Biochemist: The site on this target, the 3-keto-5-aminohexanoate cleavage protein from Actinomycetes, is a helical surface where nonpolar side chains lie among charged ones. How does a nanobody cover the greasy parts without stranding a charge away from water?

The target sequence is: MAANQGESGIDDISALLVTRGVGIEACVLSVDDVRAFLRRGGWSRFARLVVEPLEQDPADAIALSTEMEALLATADVGLPELHHGIGTASWTIMRRAVAHGDSIRTGLEDTTVAEDGSVVGSNAELVSAAVSIMRSTAPR

The starting nanobody is: QVQLQESGGGLVQAGGSLRLSCAVSGITISRNVMYWYRQAPGKQRELVAIILRDGDTYYADSAKGRFTISRDNTKNTVYLQMDNLKPEDTAVYYCNAPYGIDEYWGQGTQVTVSS

Structural biologist: We can compare each mutant with the reference, meaning the best design so far. Every verdict on binding comes from a computed assessment of a modelled interface, so neither structures nor outcomes are measured. Numbering runs sequentially along each chain, with no antibody scheme.

Biochemist: In the binder's CDR2, Leu52 rests against the target's Glu67. Should L52V be considered a gain-of-binding mutant?

Structural biologist: No, it is predicted to lose binding. No reliable pose emerges, so I can only infer that valine, shorter and branched near the backbone, cannot reach the surface that leucine covers.

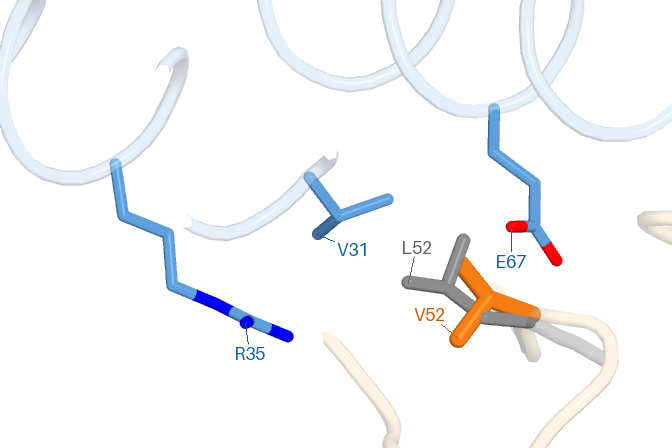
L52V is laid onto the earlier design's pose, with the old side chain gray, the new one orange and target residues Val31, Arg35 and Glu67 blue. Throughout, dashed lines are the polar contacts of just the one model drawn; the description keeps to bonds found in a majority of the models.

Biochemist: The binder's Tyr58, also in CDR2, hydrogen-bonds to the target's Arg35 and leans on its Leu71. Is binding with Y58K tighter, looser or the same?

Structural biologist: Looser, by prediction. The placement is uncertain, but losing the ring and bringing a positive charge near Arg35 could both hurt.

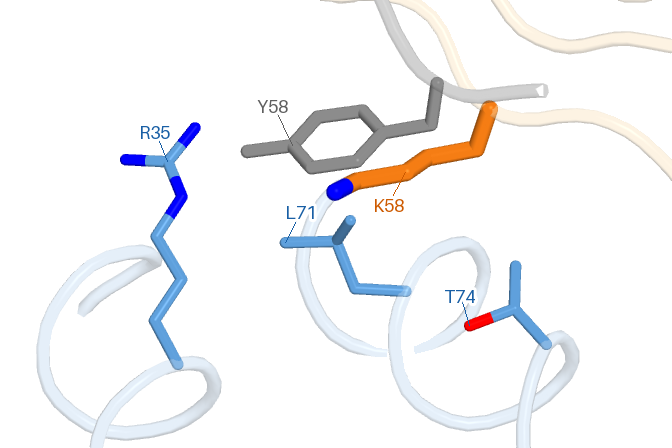
Y58K is shown with target residues Arg35, Leu71 and Thr74.

Biochemist: Asp102 in CDR3 forms a salt bridge with the target's Arg140. Does the D102E mutant bind more tightly than the reference?

Structural biologist: No, predicted binding is essentially unchanged, so Asp102 stays. Glutamate makes the same bridge, which suggests that the pairing can accommodate an extra methylene.

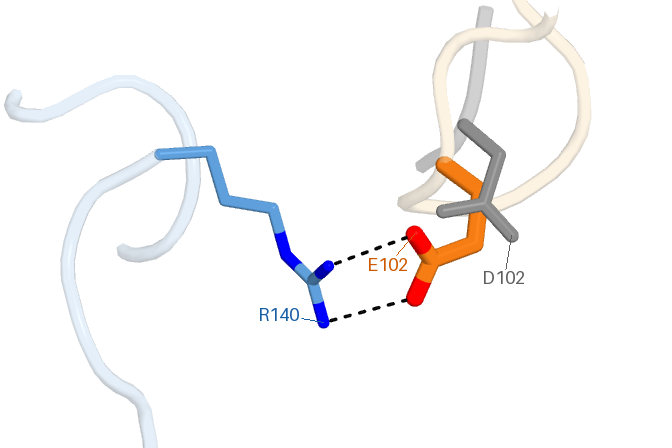
D102E is shown with the target's Arg140.

Biochemist: Arg31 in CDR1 pairs its charge with the target's Asp60. Does R31K undermine what the reference does well?

Structural biologist: No, it keeps pace in the predictions, though it is not adopted. Lysine loses the bridge and only grazes the target's Ala63. That ion pair may be worth little here, as is common where water competes for the charges.

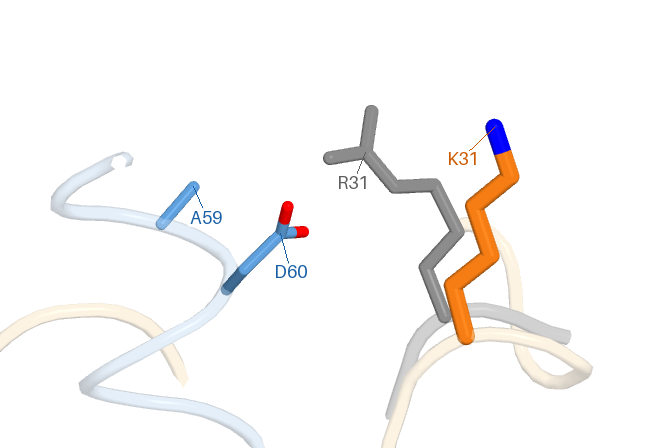
R31K appears beside target residues Ala59 and Asp60.

Biochemist: Back to the binder's Leu52, lying against the target's Glu67. What's the likely effect of L52G?

Structural biologist: Likely a loss in predicted binding. The complex cannot be modelled with confidence. Glycine removes the side chain and loosens the backbone, and, as with valine, the missing nonpolar reach is a plausible cause.

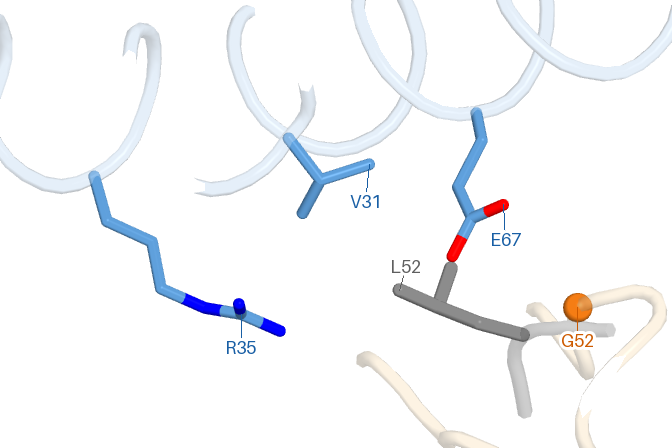
L52G appears with target residues Val31, Arg35 and Glu67.

Biochemist: Gly100 in CDR3 only brushes the target's Ile62 and Arg96. Does G100Y count as a gain-of-binding substitution?

Structural biologist: Yes, it gains binding in the predictions and becomes the reference. Tyrosine settles against the target's Ala59. Alanine's small side chain lets a ring approach the helix closely, so Tyr100 probably covers surface that glycine leaves bare.

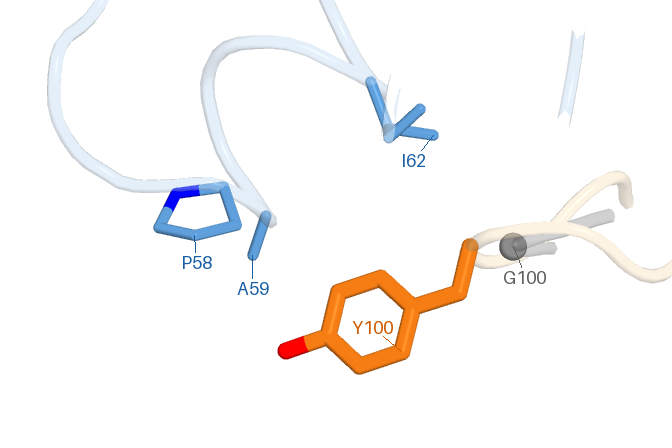
G100Y is shown with target residues Pro58, Ala59 and Ile62.

Biochemist: The binder's Tyr58 still meets the target's Arg35 and Leu71. What is your verdict on Y58R: tighter, looser or the same?

Structural biologist: Much looser, as computed, and without a trustworthy pose. Arginine can donate hydrogen bonds, but like lysine it is positive, and repulsion from Arg35 may contribute.

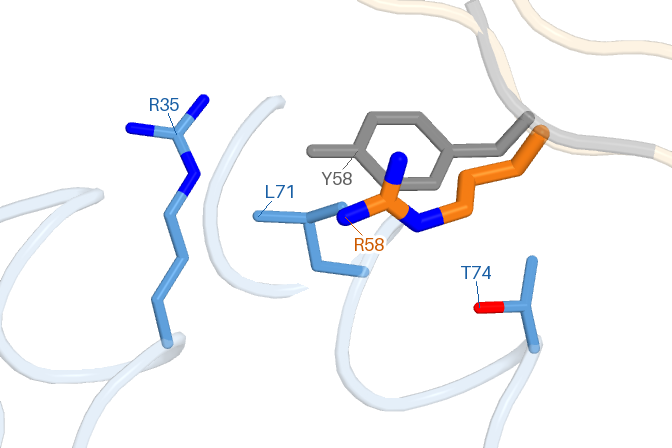
Y58R is drawn with target residues Arg35, Leu71 and Thr74.

Biochemist: The binder's Tyr100 now lies against the target's Ala59. Does Y100V bind more tightly than the reference?

Structural biologist: No, predicted binding is far weaker. There is no dependable structure to inspect, but being nonpolar seems insufficient here. Valine presumably lacks the reach and broad face of a ring.

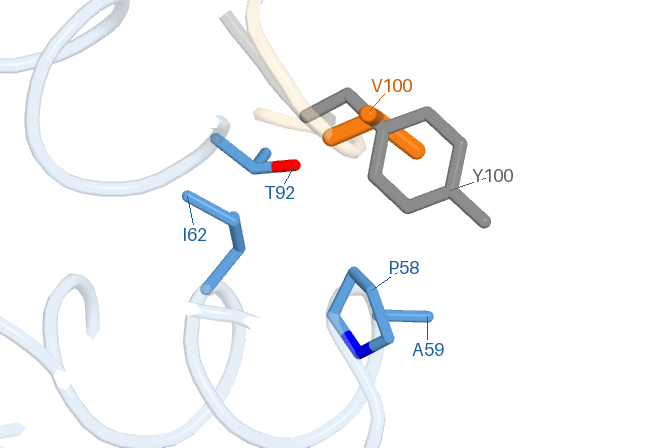
Y100V is drawn with target residues Pro58, Ala59, Ile62 and Thr92.

Biochemist: With Tyr100 in place, does Y58K, replacing the binder's contact with the target's Arg35 and Leu71, undermine the reference?

Structural biologist: Yes, it is predicted to undermine it severely. Again the pose is unresolved. Whatever the CDR3 ring contributes, it apparently cannot offset lysine at this CDR2 position.

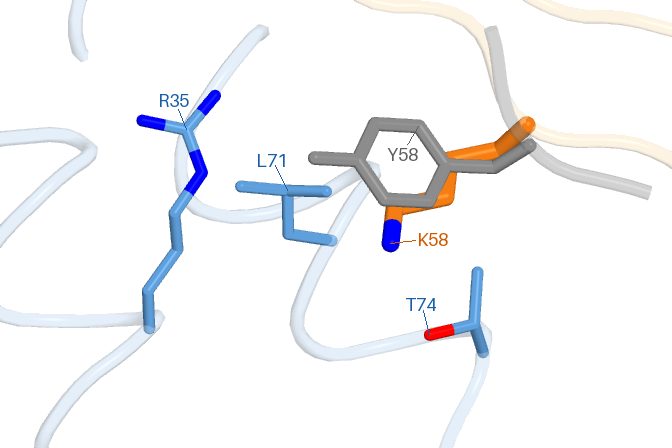
Y58K appears beside target residues Arg35, Leu71 and Thr74.

Biochemist: Ile50 in CDR2 touches the target's Ala70. What effect would you expect from I50F?

Structural biologist: A gain in predicted binding, so Phe50 joins Tyr100 in the reference. The ring spans the target's Ala70, Leu71 and Thr74, probably burying more of this largely nonpolar helix face. Meanwhile the binder's Tyr58 shifts to Thr74, giving up Leu71 and its hydrogen bond to the target's Arg35. A substitution can change a neighbour's job.

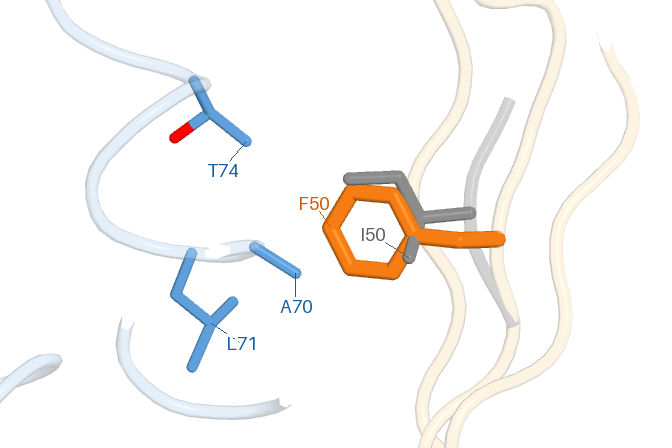
I50F is shown with target residues Ala70, Leu71 and Thr74.

Biochemist: With the binder's Tyr58 now on the target's Thr74, should Y58D be considered a gain?

Structural biologist: No, it loses binding in the model. Aspartate still touches Thr74, so the contacts do not explain the loss. One possibility is the cost of partly shielding a carboxylate from water.

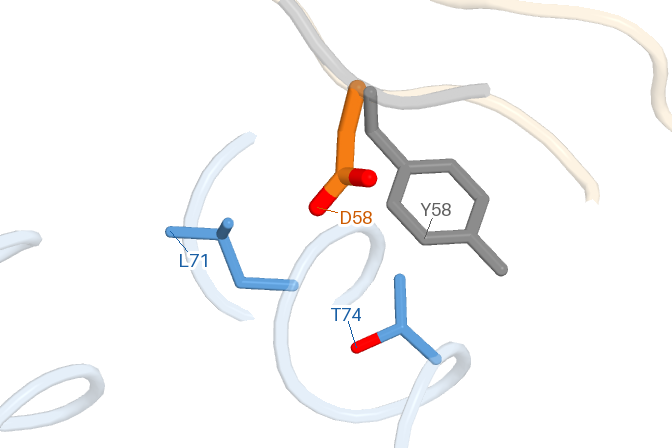
Y58D is shown with target residues Leu71 and Thr74.

Biochemist: Arg53 in CDR2 lies along the target's Ala63, Leu64 and Glu67, with a salt bridge and a backbone hydrogen bond to that glutamate. Is R53S tighter, looser or the same?

Structural biologist: Tighter, by prediction, and Ser53 is carried forward. It keeps the backbone bond and replaces the salt bridge with a side-chain hydrogen bond to Glu67. The binder's Val33 gains contact and a backbone hydrogen bond with Glu67, and its Arg31 nestles against the target's Asp60. However, binder residues Tyr35 and Ile101 lose contact with the target's Ala70 and Arg96, respectively. My inference is that a small residue lets CDR1 and CDR2 seat better, outweighing those losses.

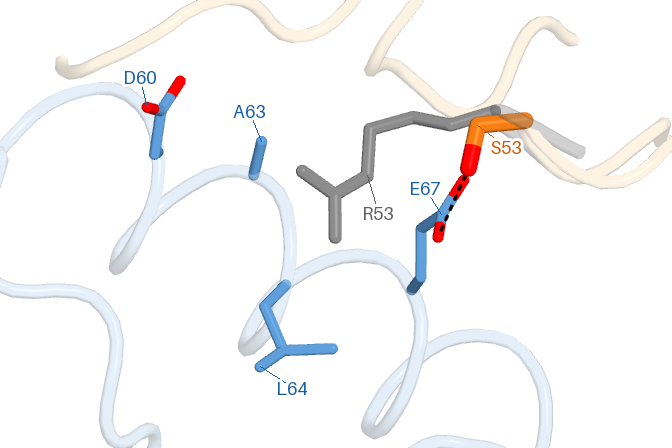
R53S is drawn with target residues Asp60, Ala63, Leu64 and Glu67.

Biochemist: The binder's Leu52 now touches both Glu67 and Leu71 on the target. Does L52E bind more tightly than the reference?

Structural biologist: No, computed binding is far weaker, and no convincing pose results. Glutamate would put a negative charge beside another carboxylate and a leucine, probably adding repulsion to the loss of nonpolar contact.

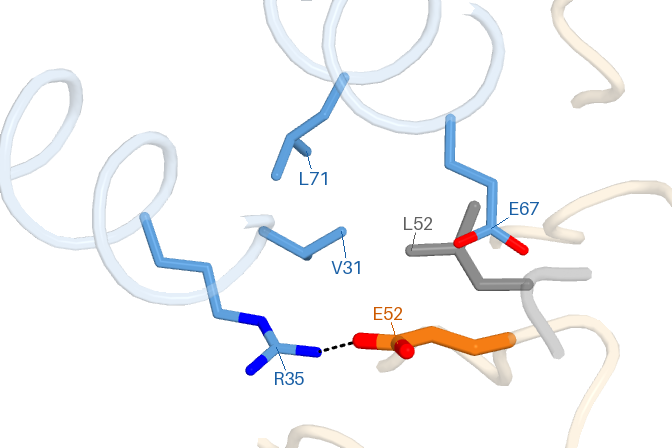
L52E appears with target residues Val31, Arg35, Glu67 and Leu71.

Biochemist: Y58L puts an aliphatic side chain where the binder's tyrosine meets the target's Thr74. Does that undermine the reference?

Structural biologist: No, it is predicted to keep pace, and Tyr58 stays. Leucine also reaches Thr74, so neither the ring nor its hydroxyl seems necessary in this setting.

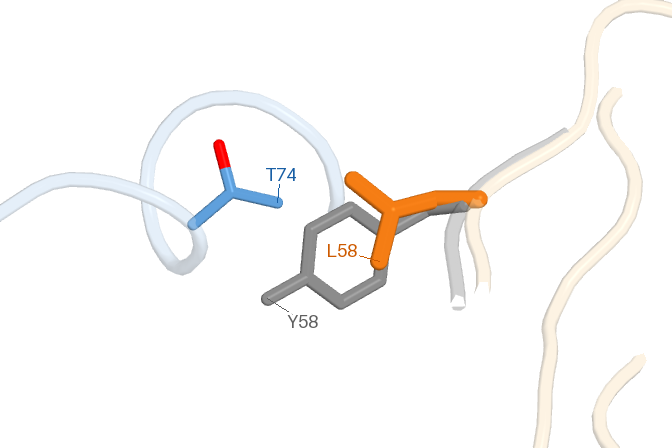
Y58L is shown beside the target's Thr74.

Biochemist: The binder's Ser53 hydrogen-bonds to the target's Glu67 through backbone and side chain. What's the likely effect of S53T?

Structural biologist: Likely a loss, according to the prediction. Threonine keeps both bonds and even adds contact with Glu67. But the binder's Val33 loses its contact and backbone bond there, and its Arg31 no longer presses against the target's Asp60. Arg53 lacks those same interactions, which suggests that even an extra methyl spoils the seating that serine allows.

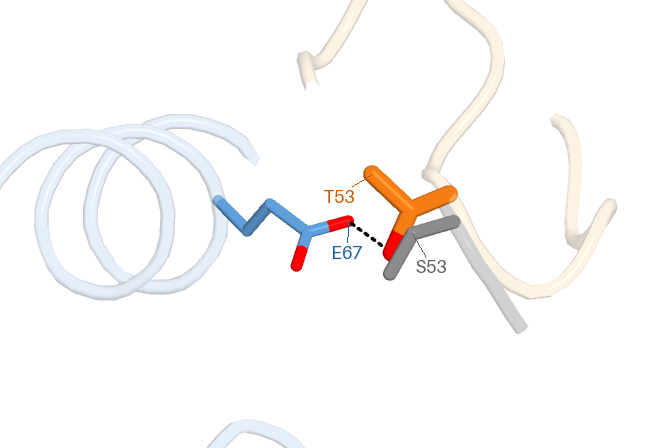
S53T is shown with the target's Glu67.

Biochemist: In this reference, the binder's Tyr100 fits against the target's Pro58, Ala59, Ile62 and Thr92, and hydrogen-bonds to that threonine. Is Y100F a gain-of-binding mutant?

Structural biologist: No, it is predicted to be neutral, so tyrosine remains. Phenylalanine covers the same residues without the hydrogen bond. Taken with glycine and valine, this points to the ring as the useful part.

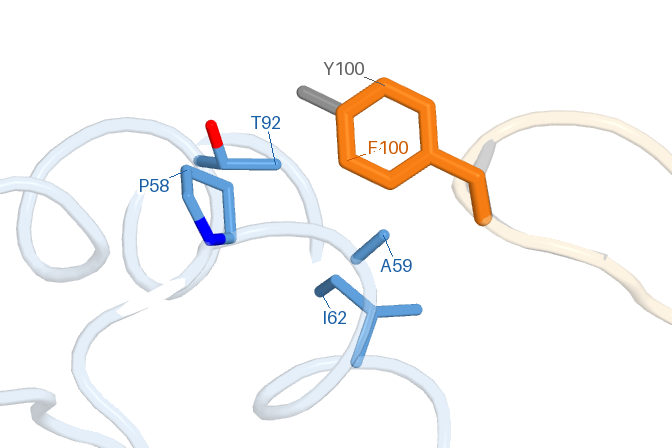
Y100F appears with target residues Pro58, Ala59, Ile62 and Thr92.

Biochemist: And your verdict on Y58N, where the binder's tyrosine rests on the target's Thr74: tighter, looser or the same?

Structural biologist: The same, as modelled, and the reference stands. Asparagine scarcely reaches Thr74, so that contact probably matters little. Since aspartate is similar in size and fares worse, charge looks like the more important issue here.

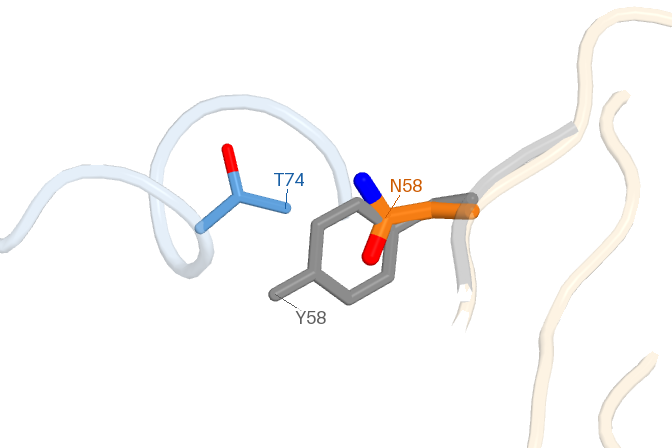
Y58N is drawn beside the target's Thr74.

Biochemist: Which design comes out best overall?

Structural biologist: The one carrying I50F+R53S+G100Y. It is predicted to bind far better than the start, and its interface is modelled with confidence.

Its sequence is: QVQLQESGGGLVQAGGSLRLSCAVSGITISRNVMYWYRQAPGKQRELVAFILSDGDTYYADSAKGRFTISRDNTKNTVYLQMDNLKPEDTAVYYCNAPYYIDEYWGQGTQVTVSS

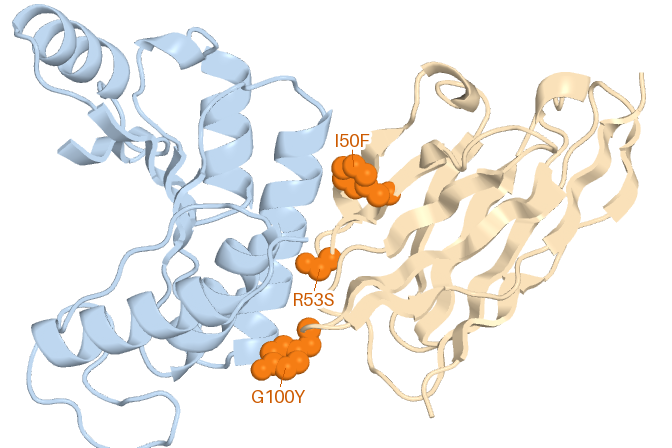
The whole final complex shows the target in pale blue and the binder in pale orange, with the side chains changed by I50F+R53S+G100Y as orange spheres.

Biochemist: So what does this target want from a binder?

Structural biologist: The predictions favor aromatic rings on its largely nonpolar patches: phenylalanine at binder position 50 over the target's Ala70, Leu71 and Thr74, and tyrosine or phenylalanine at 100 against its Pro58, Ala59, Ile62 and Thr92. Around the target's Glu67, they favor leucine at 52 and a small hydrogen-bonding serine at 53, which appears to let the binder's Val33 join in.

Salt bridges accompany this core, from the binder's Asp54 and Asp56 to the target's Arg35 and from the binder's Arg31 to the target's Asp60. Lysine at 31 and glutamate at 102 are each tolerated in the starting design, while position 58 accepts neutral tyrosine, leucine or asparagine in the final one.

The predictions argue against shortening Leu52 or making it acidic, enlarging Ser53, removing the ring at 100, and placing a charge at 58, although the evidence on positive charges there comes only from designs with Ile50.